# Editing a minibinder against inorganic diphosphatase

The target is inorganic diphosphatase from Pentapetalae.

Target sequence: MLLGSYFWTSFFMVCSLSSSKVNVGYMGNFRCDLRILSDANQFFIEKILEYHDLLGCFSKIYTNPTFVDEEGRLRIFPYHDSTLSPHGCSLCPSNLCKGQVLNNIQASAPESERQNFIYLGDGSGDYCPTLKLGDKDYVMPRKNYPLWNCIFSDRAFVKAEVREWSNGEELEGILLHLINRISSERSIL

Starting binder sequence: PKTVVVNLPPIKTEEDALKAQPLLKKAMRLAVDSGGEVEVTFNPDDDDDDDDDDDFSAIEIRDN

The predicted pose of the binder on its target:
């Protein structure tokens, strides 16, 4: 994924396994969703994704909202309104706490679904959501970027498995390996 | 609350967006300190006098 490196956009994958009854017992339904979690803005992210024909690849985009007014000006608003929906996190800037966004996603999961997160990031704003990941989750920090530095300065606070990367080839290889591992471990026979 | 106004060249490529993003993050940080927002105006391209180290240093703060 070029967007995470060039646009300073973090993205994550939610791999879910749910059970359903079939003729011979229970069968697991495995799926993975790509989502963007970014301190950019909706307008820029959508335009870049449309240009690359990638908009359909992501099920959701979590970022600072935008609209274009009557004069054609782009208006950008904080994701967390400091009055209406303050996040209260001391690690994150007032406009966006990525950790609270991830917590809300985790809390919304049905109890019948088992979720594994693979979180890809490079900036210091990705540390808070990294701390929300559990021991069945994965974080993929870009080596020698701020997220990587945060993780390895306080490694004991990170429950997720850490898989660093330096380039797109490494990122793709690690990501595909983790998806296959999660799928194999979660299969219900 | 304050509006932080940013003047940018047109965003036509991914590179243009990447160059603008640090400035927009700075503007957002300034805006949230006053409970405000960011407003972007796009300048037409008027000539070729851009420098390689040129930043988008057209941040202005407007009281609402």
């Amino acid at each position: 994924m070029l967007l995470g490196s060039y646009f300073w956009t973090s993205f994550f994958m939610v791999c879910s396994l749910s059970s359903s009854k079939v003729n011979v017992g229970y069968m697991g339904n495995f799926r993975c969703d790509l989502r963007i979690l970014s301190d950019a803005n909706q307008f820029f992210i959508e335009k870049i994704l449309e240009y690359h024909d990638l908009l359909g690849c992501f099920s959701k985009i979590y970022t600072n909202p935008t609209f274009v007014d009557e004069e054609g000006r782009l208006r950008i608003f904080p994701y967390h309104d400091s009055t209406l929906s303050p996040h209260g996190c001391s690690l994150c800037p007032s406009n966006l706490c990525k950790g609270q966004v991830l917590n809300n996603i985790q809390a919304s999961a049905p109890e019948s679904e088992r979720q594994n997160f693979i979180y890809l990031g490079d900036g210091s704003g990705d540390y808070c959501p990294t701390l929300k990941l559990g021991d069945k989750d994965y974080v993929m920090p870009r080596k020698n970027y701020p997220l990587w530095n945060c993780i390895f300065s306080d490694r004991a606070f990170v429950k997720a498995e850490v898989r660093e990367w330096s380039n797109g080839e490494e990122l793709e290889g690690i990501l595909l390996h983790l998806i296959n591992r999660i799928s194999s471990e979660r299969s219900i026979l | 609350p304050k509006t932080v106004v940013v003047n940018l060249p047109p965003i036509k490529t991914e590179e243009d967006a990447l160059k603008a993003q640090p400035l927009l993050k700075k503007a957002m940080r300034l805006a949230v300190d006053s409970g405000g927002e960011v407003e972007v105006t796009f300048n037409p391209d008027d000539d070729d006098d851009d420098d390689d180290d040129d930043d988008f240093s057209a941040i202005e703060i407007r009281d609402n």

Every structure described here, and every gain, loss or lack of effect, is a computational estimate rather than a measurement.

## Mutant 1: Arg29 to Glu and Thr41 to Ile

Arg29, on the binder's first helix, forms a salt bridge with target Asp39, rests against Pro93 and hydrogen-bonds to Asn95. Thr41, on the binder's second strand, only grazes target Arg73. Together, the edits are predicted to boost binding, and both are carried forward.

Glu29 makes no lasting contact, while Ile41 settles against target Arg73. Isoleucine suits a strand and may cover the arginine's hydrocarbon stem better, although the gain cannot be assigned to either edit alone.

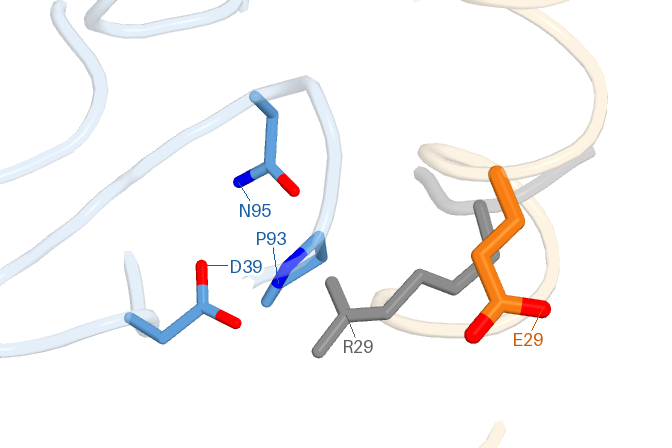
Arg29 to Glu, with the old side chain in gray, the new one in orange and target Asp39, Pro93 and Asn95 in blue. The close-ups each come from a single predicted structure, whose polar contacts are dashed; the text follows the consensus of the predictions, so the two can differ.

## Mutant 2: Glu14 to Asp

In the binder's helix, Glu14 lies against target Ile48 and hydrogen-bonds to His52. With Asp, predicted binding is essentially unchanged, and the best design so far keeps Glu.

The shorter acid gives up target Ile48, but still bonds to His52 and adds a hydrogen bond to Tyr6. The exchange appears to be roughly even.

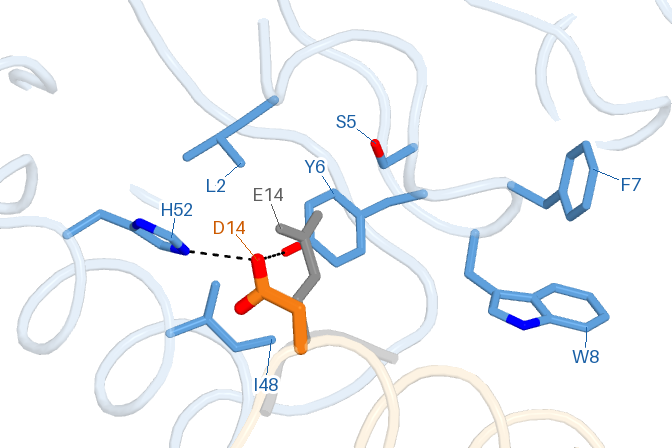
Glu14 to Asp, near target Tyr6, Ile48 and His52.

## Mutant 3: Met28 to Tyr

Met28 reaches from the binder's helix to target Ile76, Phe77, Pro78 and Asn95. Tyrosine here is predicted to be very harmful, so Met stays.

The mutant cannot be placed reliably on the target, leaving its contacts unknown. Flexible methionine probably fits a space that a rigid, wider ring cannot.

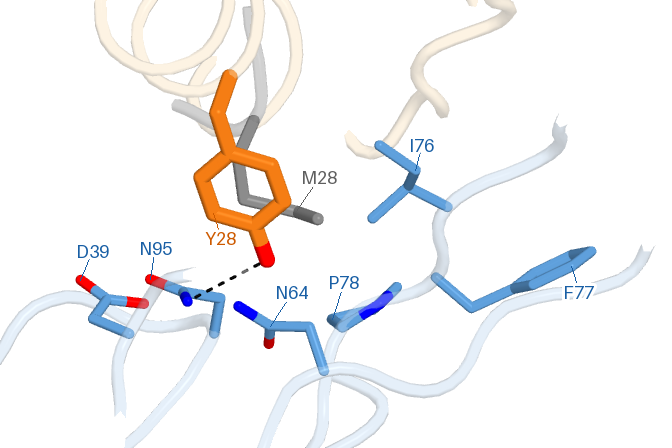
Met28 to Tyr, with target Ile76, Phe77, Pro78 and Asn95.

## Mutant 4: Glu37 to Ile

On the binder's second strand, Glu37 forms a salt bridge with target Arg75 and touches Phe77. Predicted binding is improved with Ile, making this the best design so far.

Ile37 lies against both target residues, while binder Met28 loses touch with target Phe77 and binder Glu39 stops packing against target Arg75. A nonpolar, strand-favoring side chain may be worth more here than a salt bridge that must compete with water.

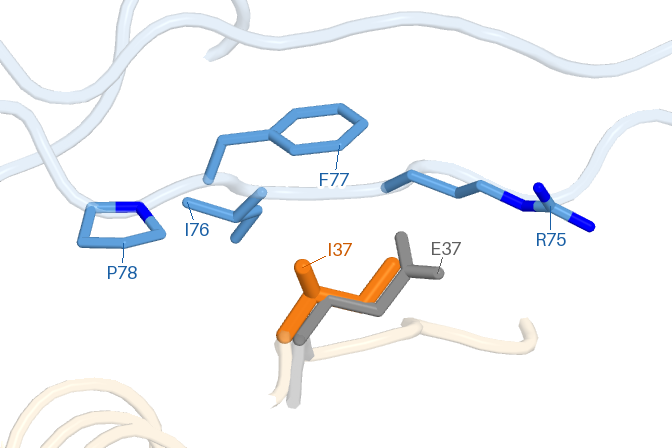
Glu37 to Ile, beside target Arg75 and Phe77.

## Mutant 5: Ile11 to Lys and Leu18 to Asn

Ile11, in a binder loop, touches target Phe44, and Leu18, in the helix, touches target Trp8. The pair is predicted to diminish binding and is dropped.

Lys11 still meets target Phe44. Asn18 rests against target Tyr6 and hydrogen-bonds to Trp8 and the backbone of Ser5. These bonds may not repay the cost of putting polar groups against aromatic surfaces, but either edit could be responsible.

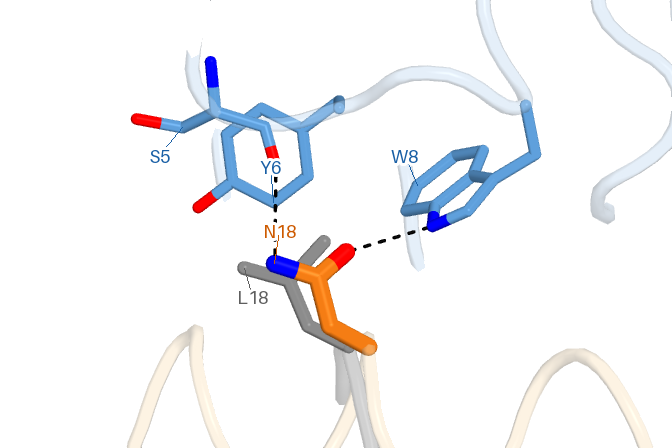
Leu18 to Asn, with target Ser5, Tyr6 and Trp8.

## Mutant 6: Val38 to Lys and Phe42 to Ile

Both positions lie on the binder's second strand. Val38 meets target Ile76 through its side chain and a backbone hydrogen bond, while Phe42 leans on target Leu74. Predicted binding is sharply reduced, and neither edit is kept.

No dependable bound arrangement emerges. A charge where binder and target strands pair is a plausible cause, though losing the ring at position 42 may also matter.

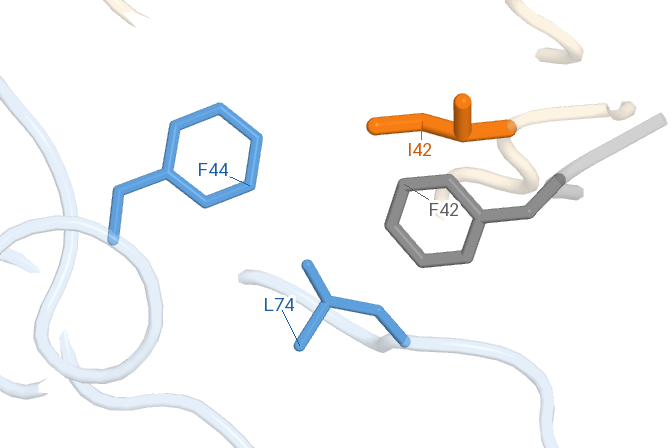
Phe42 to Ile, laid onto the earlier design's pose, with target Phe44 and Leu74.

## Mutant 7: Phe42 to Pro

This time binder Phe42, the neighbor of target Leu74, changes alone. The edit is predicted to be harmful and is discarded.

Pro42 only brushes target Gly72, and binder Ile41 comes away from target Arg73. Proline has less reach and lacks a backbone NH, so it likely both removes packing and disturbs the strand.

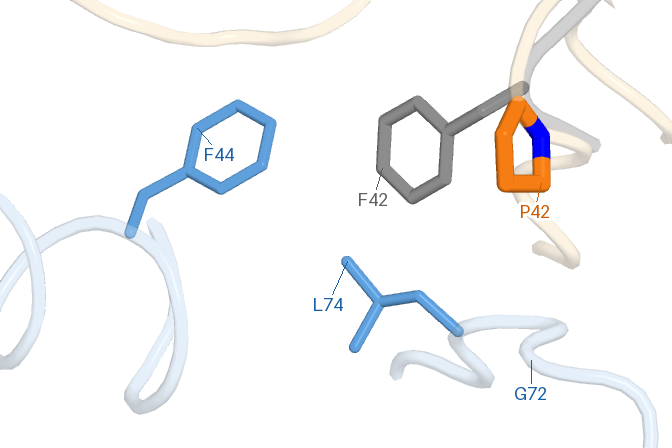
Phe42 to Pro, near target Phe44, Gly72 and Leu74.

## Mutant 8: Glu14 to Lys and Gly36 to Leu

Binder Glu14 contacts target Ile48 and His52, while Gly36, in the loop before the second strand, just skims target Pro78. These edits are predicted to diminish binding greatly, so both are left behind.

Lys14 hardly reaches target His52, Leu36 finds no stable partner, and binder Ile41 loses target Arg73. The missing hydrogen bond to His52 could matter, as could strain in the loop.

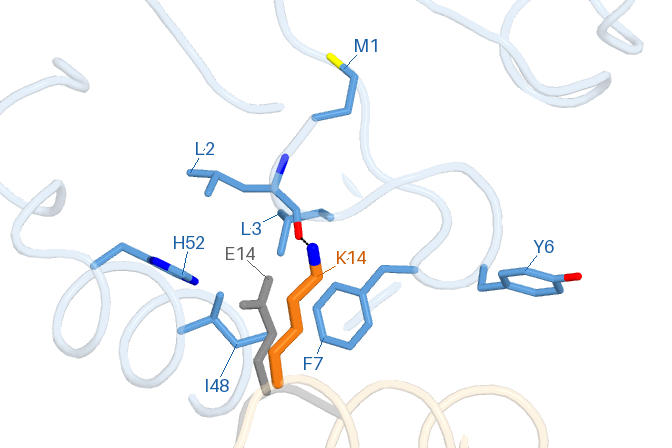
Glu14 to Lys, with target Tyr6, Ile48 and His52.

## Mutant 9: Val32 to Asn

Val32, late in the binder's helix, nestles against target Pro78, Ser94 and Asn95. With Asn, predicted binding is strongly reduced, and Val stays.

Of those target neighbors, only Asn95 remains in contact. The polar amide is probably costly to tuck into this patch without a hydrogen bond in return.

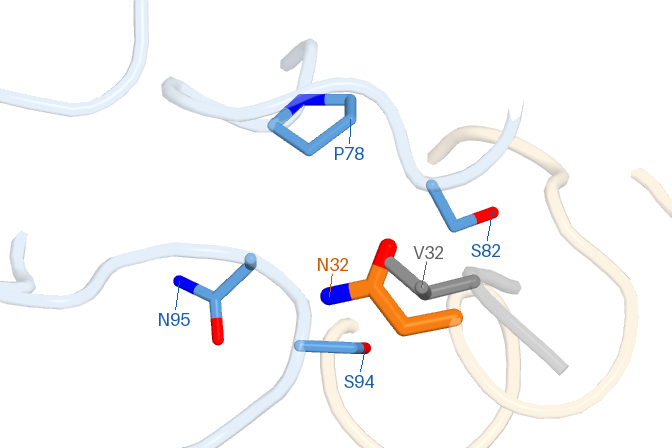
Val32 to Asn, among target Pro78, Ser82, Ser94 and Asn95.

## Mutant 10: Gly36 to Gln

Binder Gly36, with its faint touch on target Pro78, now changes by itself. Glutamine is predicted to be very harmful and is not adopted.

Gln36 has no persistent target contact, so the contacts do little to explain so large a loss. The loop may need a backbone shape that glycine adopts most easily, which would also fit the result with Leu in mutant 8.

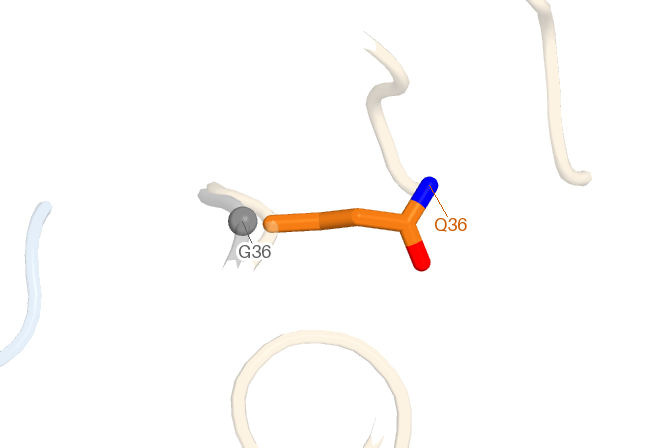
Gly36 to Gln, with no target residue close enough to be drawn.

## Mutant 11: Leu24 to Phe

From the middle of the binder's helix, Leu24 touches both target Phe44 and Ile76. Predicted binding is greatly reduced by the swap, so Leu remains.

Phe24 keeps target Ile76 but loses Phe44, and binder Ile41 slips off target Arg73. Leucine and phenylalanine are both hydrophobic, which suggests that size and shape decide the fit here.

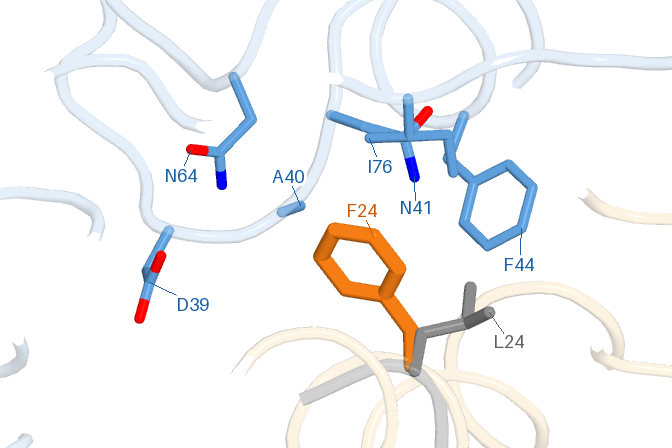
Leu24 to Phe, near target Phe44 and Ile76.

## Mutant 12: Ile41 to Val

Binder Ile41 sits on the second strand against target Arg73. Trimming it to Val is predicted to be harmless but brings no clear gain, and Ile is retained.

Val41 makes the same contact. Either branched, nonpolar side chain seems sufficient.

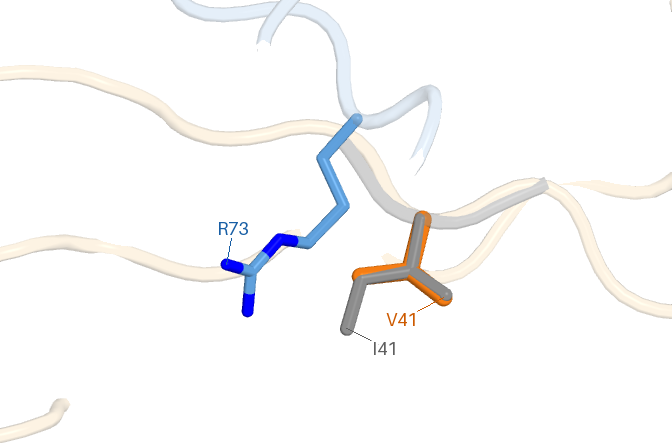
Ile41 to Val, beside target Arg73.

## Mutant 13: Leu18 to Tyr

In the binder's helix, Leu18 rests on target Trp8. Tyrosine leaves predicted binding about unchanged, and the best design so far stands.

Tyr18 also lies against target Trp8, so this site appears to have room for a ring without rewarding it.

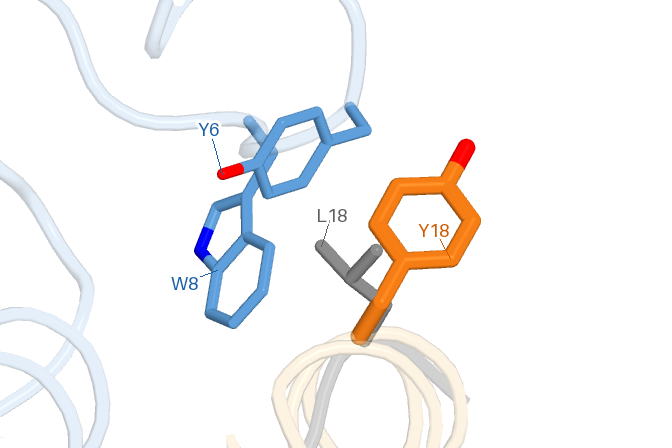
Leu18 to Tyr, with target Tyr6 and Trp8.

## Mutant 14: Val40 to Tyr

Val40, on the binder's second strand, touches target Leu74 and shares a backbone hydrogen bond with it. The edit is predicted to diminish binding severely and is rejected.

The binder's position on the target becomes uncertain. A bulky ring may keep the two strands from approaching closely enough to pair.

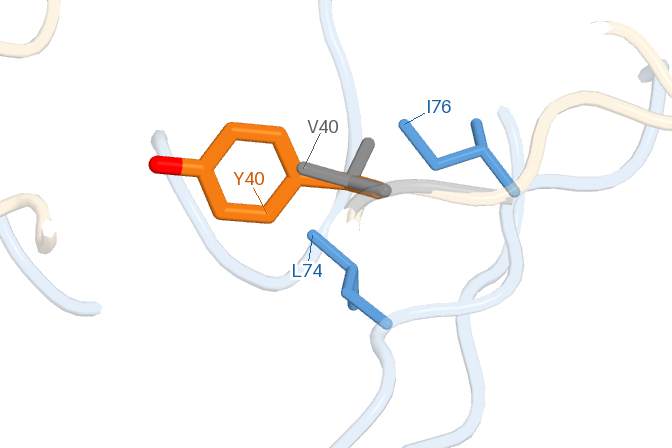
Val40 to Tyr, with target Leu74 and Ile76.

## Mutant 15: Ala17 to Ile

Ala17, in the binder's helix, contacts Phe44 and Ile48 on a target helix. Isoleucine is predicted to be helpful, and this mutant becomes the best design so far.

Ile17 meets the same residues with more nonpolar surface, probably filling space that alanine leaves open. Nearby shifts may contribute: binder Ala20 now touches target Phe44, binder Lys25 forms a salt bridge with target Asp39, and binder Glu14 trades target Ile48 for Tyr51.

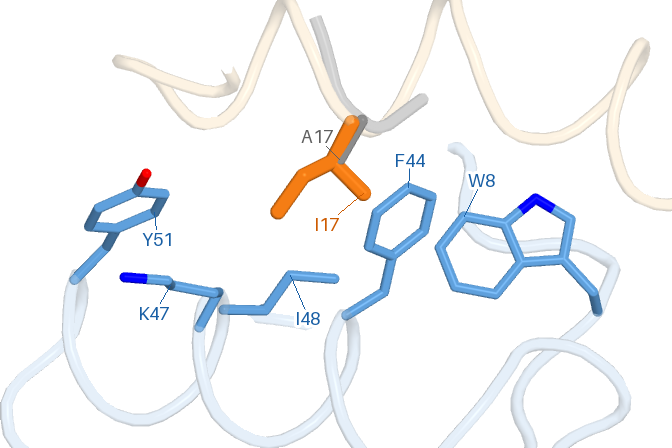
Ala17 to Ile, near target Phe44, Ile48 and Tyr51.

## Mutant 16: Gly35 to Tyr and Ile37 to Glu

Gly35, in a binder loop, lightly brushes target Ser82, and Ile37, on the strand, covers target Arg75 and Phe77. Predicted binding is reduced, and neither edit goes forward.

Tyr35 rests on target Ser82 and Glu37 regains its salt bridge with target Arg75, but the binder's helix loses contacts at Gln21, Met28 and Val32. Undoing the edit from mutant 4 could explain the loss, so the effect of Tyr35 is unclear.

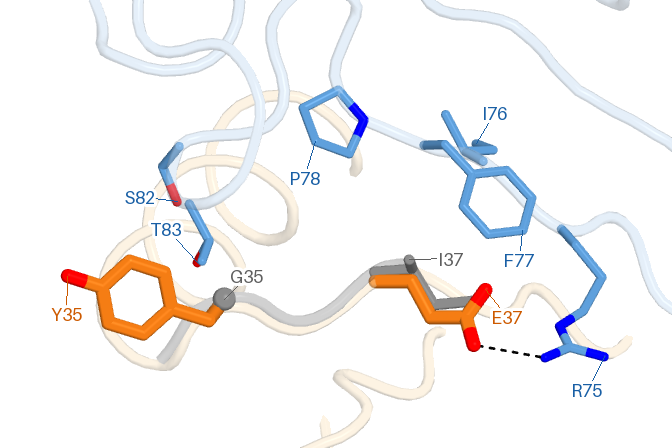
Ile37 to Glu and Gly35 to Tyr, with target Arg75, Phe77 and Ser82.

## Mutant 17: Leu18 to Tyr and Val32 to Ala

In the best design so far, helix residue Leu18 touches target Tyr6, and Val32 meets target Pro78, Ser94 and Asn95. The combination is predicted to be harmless, with no clear benefit, and is not kept.

Tyr18 spans target Tyr6 and Trp8. Ala32 loses target Pro78 but keeps Ser94 and Asn95, and its backbone hydrogen-bonds to Ser82. Binder Asp33 also gains a hydrogen bond to target Ser94. A small nonpolar residue seems easier to accommodate at position 32 than Asn, although Tyr18 could be masking a cost.

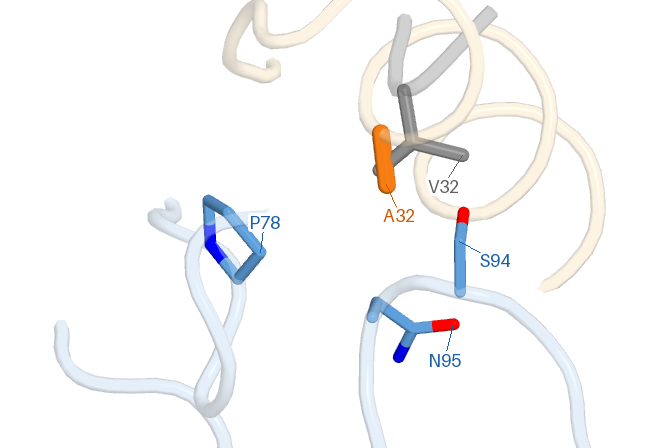
Val32 to Ala, near target Pro78, Ser94 and Asn95.

## Mutant 18: Phe42 to Trp

Binder Phe42 extends from the second strand to target Leu74. With Trp, predicted binding is effectively unchanged, so Phe stays.

Trp42 keeps target Leu74, reaches Phe43 and hydrogen-bonds to the backbone of Gly72. The added contacts bring no evident advantage, perhaps because phenylalanine already supplies the packing that matters.

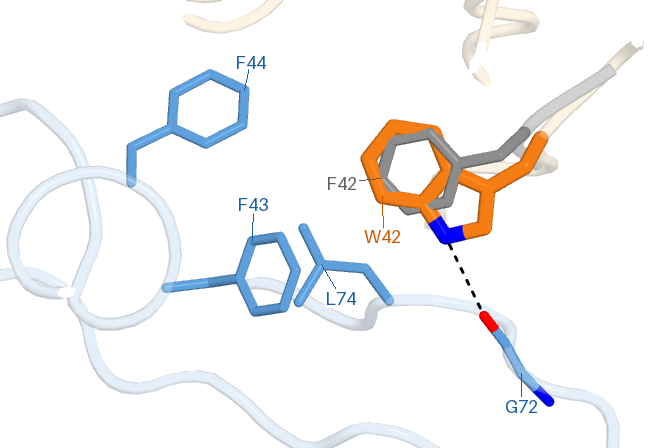
Phe42 to Trp, with target Phe43, Gly72 and Leu74.

## The best design overall

The best design is mutant 15, which carries Ala17 to Ile, Arg29 to Glu, Glu37 to Ile and Thr41 to Ile. Its predicted binding is greatly improved over the start, and its interface is modelled with confidence.

Final binder sequence: PKTVVVNLPPIKTEEDILKAQPLLKKAMELAVDSGGIVEVIFNPDDDDDDDDDDDFSAIEIRDN

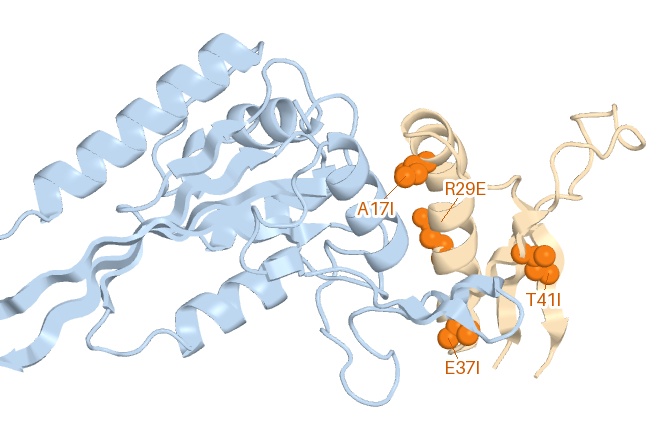
The whole final complex, with the target in pale blue, the binder in pale orange and the side chains that differ from the start as orange spheres.

## What this target wants from a binder

The predictions favor a binder helix with closely fitted nonpolar side chains. Isoleucine does better than alanine at position 17, against target Phe44 and Ile48. Binder Leu24, on target Phe44, and Met28, on target Ile76 and Pro78, are strongly preferred to the aromatic replacements tried. Position 32 seems to suit a small nonpolar residue, while position 14 accepts either acid beside target His52, and position 18 takes Leu or Tyr.

They also favor a binder strand paired with the backbone of target Leu74 and Ile76, with compact valines at 38 and 40. Around these, the preferred residues are Ile at 37 against target Arg75 and Phe77, Ile or Val at 41 against target Arg73, and Phe or Trp at 42 against target Leu74.

The predictions argue against aromatic rings at binder positions 24, 28 and 40, Asn at 32, Pro at 42 and replacing Gly36. Less certainly, since these edits came in pairs, they discourage Lys at 11 or 38 and Asn at 18. Overall, they favor nonpolar side chains of suitable size, and an extra hydrogen bond or salt bridge does not by itself improve predicted binding.